A proline in a loop of the bacterial toxin HigB lay at one side of the binding site, near a helix bearing arginine, leucine and lysine side chains. The starting minibinder met this surface mainly with its third and fourth helices.

Target: MCPGLSCRLIIDTCKYTQYTKTVIKTFRHKGLEDFFKQGSKAGIQPPHAGRLRLQLAKLDASKNHQDMNLPGWKLHPLAGNLKDHWAVWVNGNWRLIFTFDNGDAILVDYQDYH

Starting binder: MKLSRKEIVEEMDKIFDEAGGKDAKAVRKKMQELFKKNGIDVDEDFEAAGDNMTMEQLKKLLSAIKLYLLQ

Nothing was measured at the bench; every structure and outcome here was computed.

Introduced into the starting design, K60I produced a large predicted loss in binding. Lys60, on the binder's fourth helix, had rested against target Leu70, and the variant could not be placed reliably. Branched isoleucine may have lacked the reach and polar tip suited to this loop.

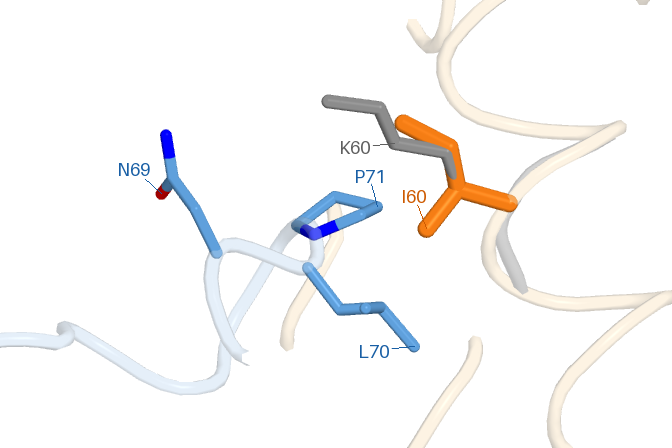
K60I near target Asn69, Leu70 and Pro71, with the old side chain gray, the new one orange and target residues blue. Here and below, any dashes link polar atoms that lie close in one sampled model; a bond that most other predictions lack is treated as absent in the text.

The I65M form of the binder was predicted to grip less tightly. Ile65, on the same helix, had touched target Leu54, whereas the methionine variant had no dependable pose. Both side chains are hydrophobic, so shape or flexibility may have mattered.

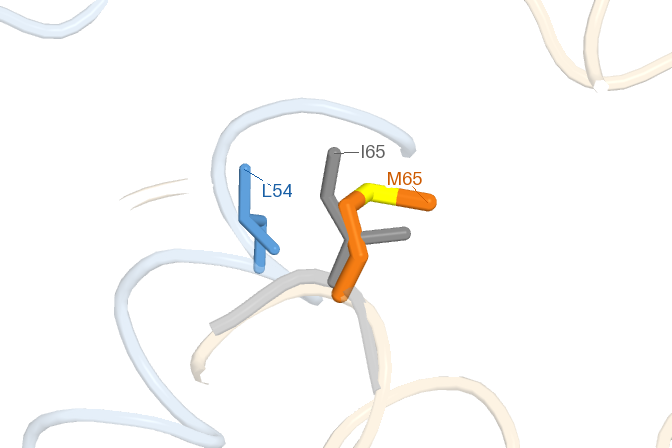
I65M on the earlier pose, beside target Leu54.

The E44R+A64V+I65V+Y68N change badly hurt predicted binding and left the pose uncertain. Binder Glu44 had grazed target Arg51, where another arginine could be repelled. Binder Ala64, Ile65 and Tyr68 had all met target Leu54, so that nonpolar patch was remodelled too. No single substitution could be blamed.

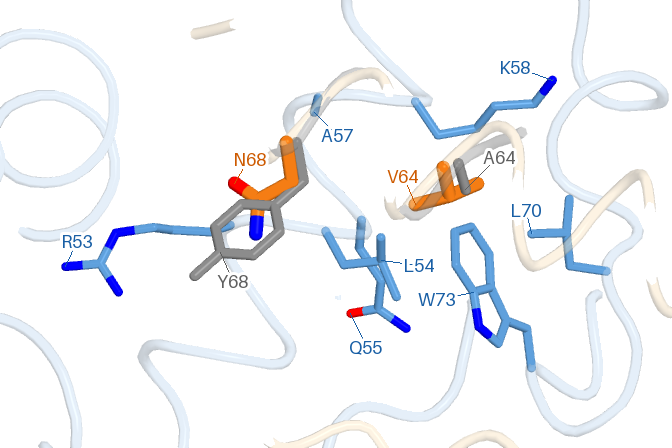
A64V and Y68N on the earlier pose, near target Arg53, Leu54 and Lys58.

When A49G+K60N+L67Y+Y68A was applied, modelled binding weakened sharply, with no trustworthy placement. Binder Ala49 and Lys60 had touched target Pro71 and Leu70, while binder Leu67 and Tyr68 had lain along the target helix. Both sides of the interface changed together, obscuring the cause.

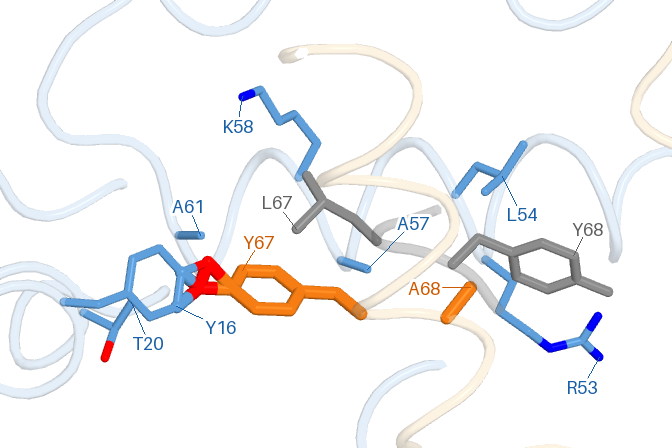
L67Y and Y68A near target Arg53, Leu54, Lys58 and Ala61.

Predicted affinity for Q57M was severely compromised. Gln57, on the binder's fourth helix, had leaned on target Pro71. Methionine might seem a natural partner for a proline ring, but no convincing pose emerged, hinting that the polar amide mattered.

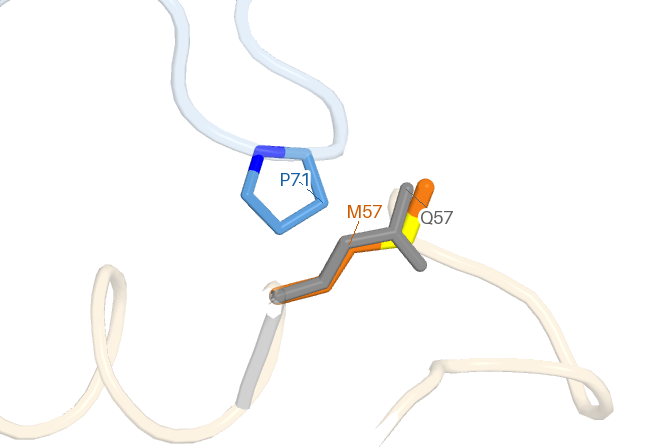
Q57M on the earlier pose, beside target Pro71.

In the next round, A49L produced a loss in computed binding. Ala49, on the binder's third helix, had also sat against target Pro71. The variant's placement was unresolved, and leucine may have been too bulky for so close an approach.

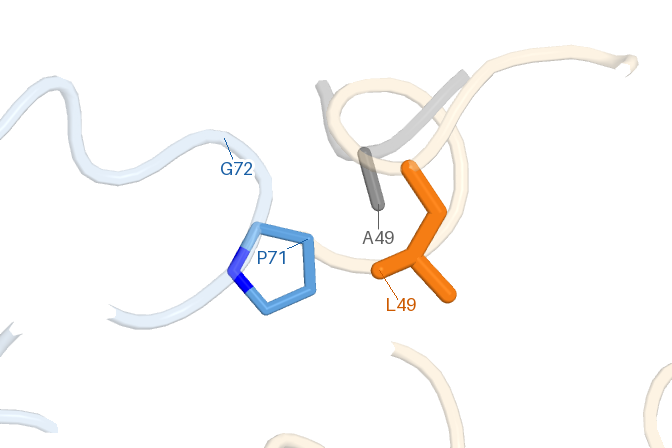
A49L on the earlier pose, near target Pro71 and Gly72.

The V42L form was predicted to grip much more tightly and became the working design. Neither valine nor leucine at this binder loop position contacted the target consistently, and binder Ala64 and Ile65 lost their packing with target Leu54. The contacts did not explain the gain, though better packing within the binder was one possibility.

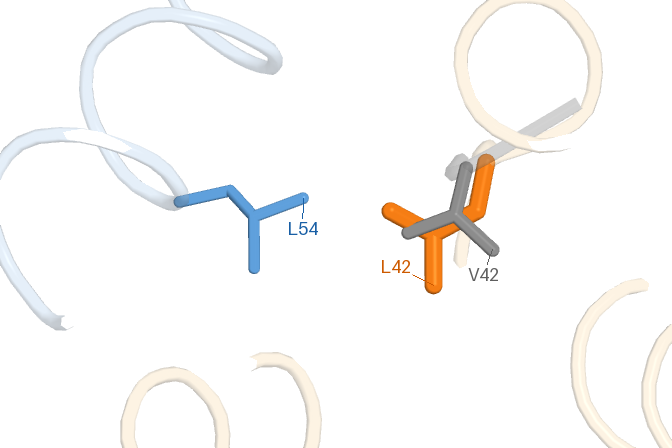
V42L with the old binder laid onto the new pose, near target Leu54.

The D13N+A48S+L67N+L70I change greatly hurt modelled binding. The binder adopted a different pose, in which none of the substituted residues held a lasting contact. Its Leu67 had covered target Lys58 and Ala61, and its Ala48 had brushed target Arg51 and Gly72. Making those positions polar may have contributed.

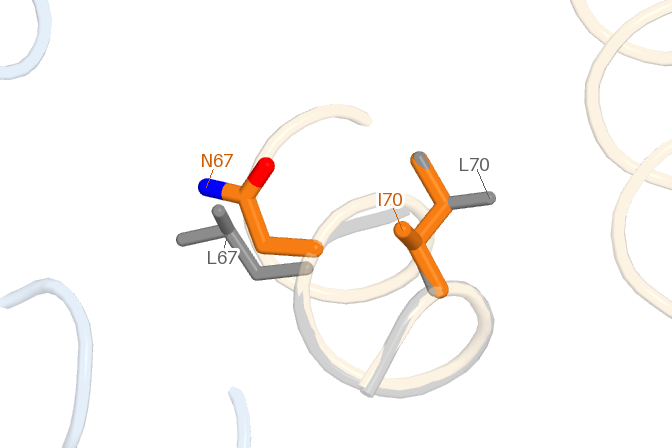
L67N and L70I with the old binder laid onto the new pose, and no target residue close enough to draw.

When L67A was applied alone, binding was predicted to weaken markedly. The alanine touched target Ala57 in place of Lys58 and Ala61. Binder Lys60 and Ala64 regained target Leu70 and Leu54, respectively, and binder Ser63 formed a hydrogen bond to target Lys58. In this background, those additions apparently did not make up for the leucine.

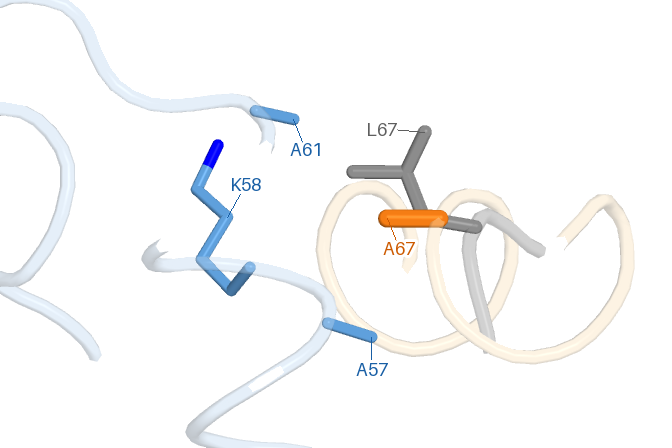
L67A near target Ala57, Lys58 and Ala61.

Computed affinity for D17Y was heavily compromised. Position 17, on the binder's first helix, had no persistent target contact as aspartate or tyrosine, so the interface offered no explanation.

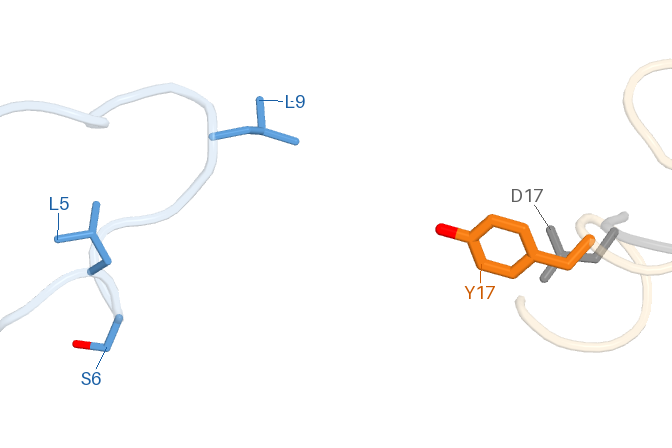
D17Y near target Leu5, Ser6 and Leu9.

Introduced into the working design, D13V produced a large predicted loss in binding. Asp13, also on the binder's first helix, had made no regular contact, but valine reached target Ser6 and the pose shifted. Binder Leu42 gained target Leu54, and binder Asp45 packed against target Arg51 and hydrogen-bonded to Trp73. However, binder Met53 left target Pro71 and binder Gln71 left target Ala57. The new hydrophobic side chain may have encouraged a poorer placement.

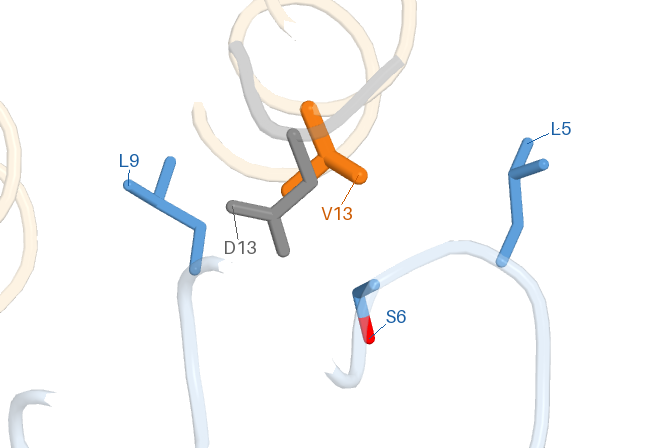
D13V near target Leu5, Ser6 and Leu9.

The D17Q form was expected to grip about as tightly as the working design and was not kept. Glutamine, like aspartate, stayed out of regular contact. Losing the charge was thus tolerated, suggesting that tyrosine's bulk or hydrophobicity had been the trouble.

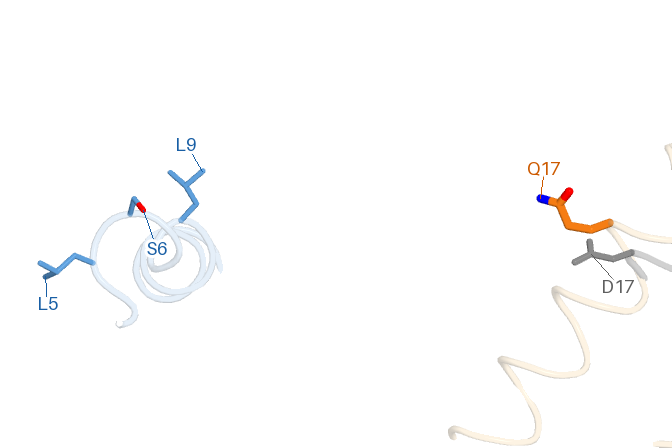
D17Q near target Leu5, Ser6 and Leu9.

The F16Y+A48M+L67A+Y68L change helped predicted binding and was carried forward. Where binder Ala48 had only skimmed target Arg51 and Gly72, methionine settled against both and reached Trp89. Binder Leu68 kept tyrosine's contacts with target Arg53 and Leu54 and added Ala57, while binder Tyr16 stayed off the interface. Binder Ala67 met target Ala57, and the gains at binder Lys60, Ser63 and Ala64 seen with L67A returned. Since L67A alone had been unfavorable, its companions presumably compensated, although none was isolated.

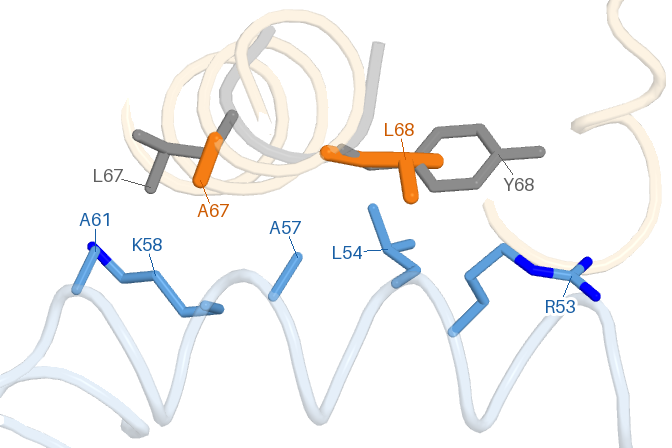
Y68L and L67A near target Arg53, Leu54, Ala57, Lys58 and Ala61.

When L61M was applied, modelled binding persisted essentially unchanged, and the leucine was retained. On the binder's fourth helix, Leu61 had lightly touched target Leu70 and Pro71, and methionine brushed only Leu70. This marginal position seemed to accept either hydrophobic side chain.

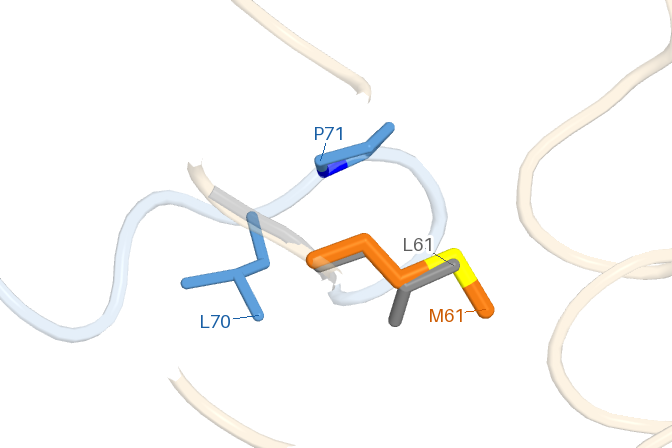
L61M near target Leu70 and Pro71.

Predicted affinity for D45P+L61G+A64T+I65E was severely compromised, and no reliable pose remained. Binder Asp45 had formed a salt bridge with target Arg51, and binder Ala64 had nestled among target Leu54, Lys58 and Trp73. Proline and glycine can destabilize helices, and glutamate at position 65 could have put charge beside target Leu54. These effects could not be separated.

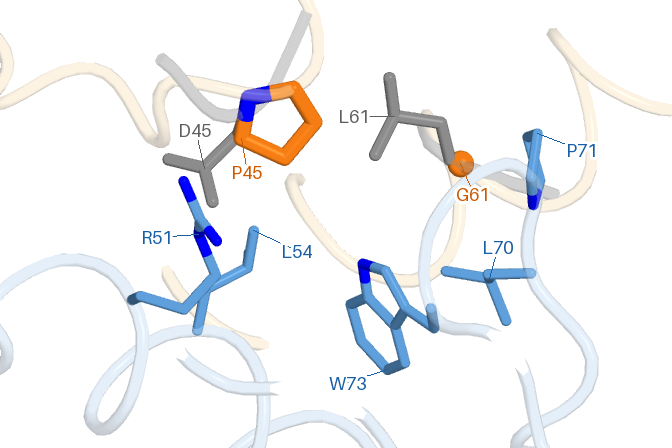
D45P and L61G on the earlier pose, near target Arg51, Leu54, Leu70 and Pro71.

On its own, D45N produced a gain in computed binding and joined the working design. On the binder's third helix, asparagine gave up the salt bridge to target Arg51, kept Leu54 and hydrogen-bonded to the Gly50 backbone. Its amide can donate a hydrogen bond, which charged aspartate cannot. Binder Glu44 moved against target Arg51 and binder Lys60 bonded to the target Asn69 backbone, while binder Ala64 and Gln71 lost target Trp73 and Ala57, respectively. The new polar arrangement seemed to outweigh those losses.

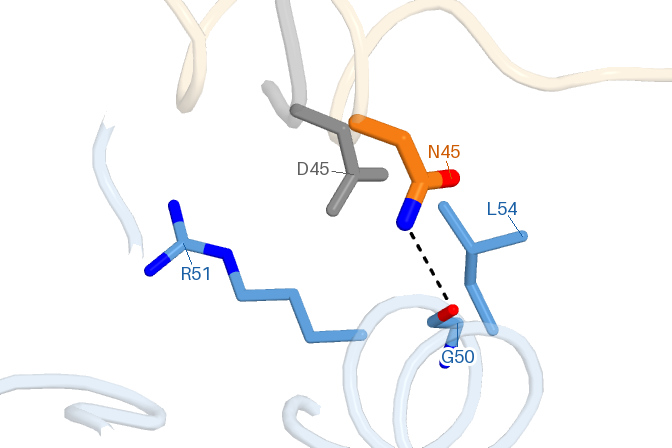
D45N near target Gly50, Arg51 and Leu54.

The A67R form was predicted to grip far less tightly. Binder Ala67 had just reached target Ala57 and Ala61, and arginine lay against Ala61. The hydrogen bonds from binder Asn45 and Ser63 disappeared, as did the contact between binder Lys60 and target Leu70. A long, positive side chain near target Lys58 may have unsettled the fit.

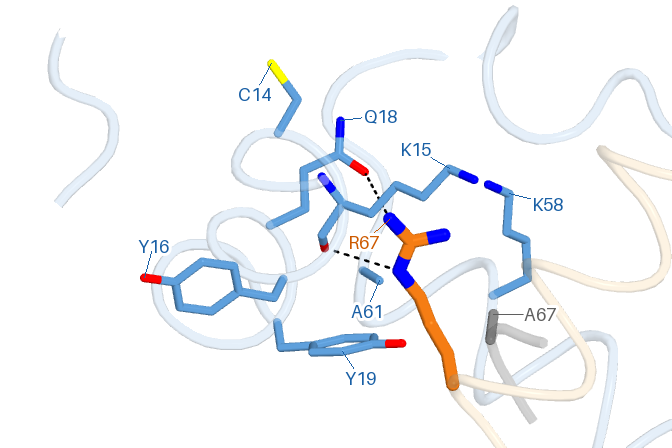
A67R near target Lys15, Tyr16, Lys58 and Ala61.

The M48V change hurt predicted binding substantially and was discarded. Binder Met48 had by then spanned target Arg51, Gly72 and Trp73, but valine fell short of the tryptophan. Binder Gln71 regained target Ala57, yet binder Glu44, Asn45 and Ile65 lost their links to target Arg51, Gly50 and Leu54, respectively. Methionine's reach probably helped seat the neighboring residues.

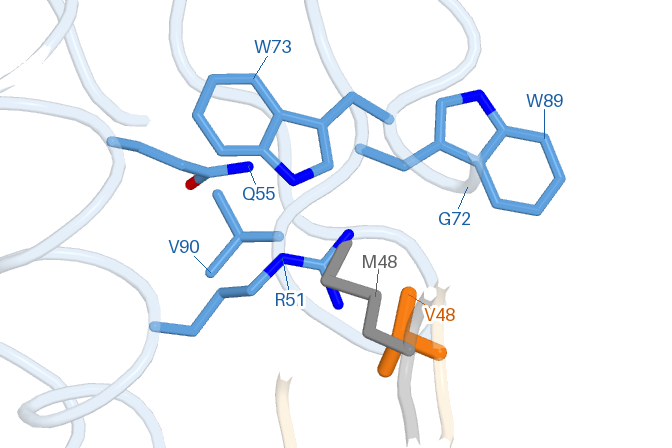
M48V near target Arg51, Gly72, Trp73 and Trp89.

The best design carried F16Y+V42L+D45N+A48M+L67A+Y68L. It had a confidently modelled interface and was predicted to bind far better than the start.

Final binder: MKLSRKEIVEEMDKIYDEAGGKDAKAVRKKMQELFKKNGIDLDENFEMAGDNMTMEQLKKLLSAIKALLLQ

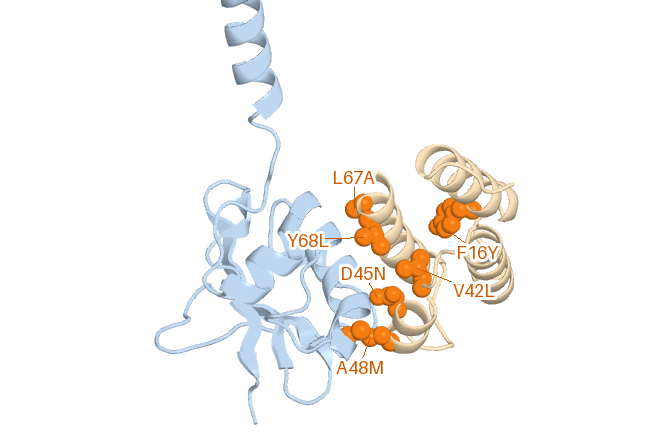
The final complex, with the target pale blue, the binder pale orange and side chains that differ from the start as orange spheres.

Against HigB, the predictions favored a long, flexible, nonpolar side chain at binder position 48, reaching target Arg51, Gly72 and Trp73. Beside it, they favored asparagine at 45 for the target Gly50 backbone, with binder Glu44 supplying the salt bridge to target Arg51. Target Pro71 was surrounded by the binder's small Ala49, Met53 and polar Gln57, while binder Lys60 served target Asn69 and Leu70. Along the target helix, binder Ala64, Ile65 and Leu68 covered Leu54, and binder Ser63 bonded to Lys58. Leucine was preferred to valine at binder position 42 despite having no consistent contact.

The predictions disfavored leucine at binder position 49, valine at 48, arginine at 67, methionine at 57 or 65, and isoleucine at 60. Alanine at 67 was favored only alongside other substitutions. Even outside the main interface, valine at 13 and tyrosine at 17 were changes to avoid.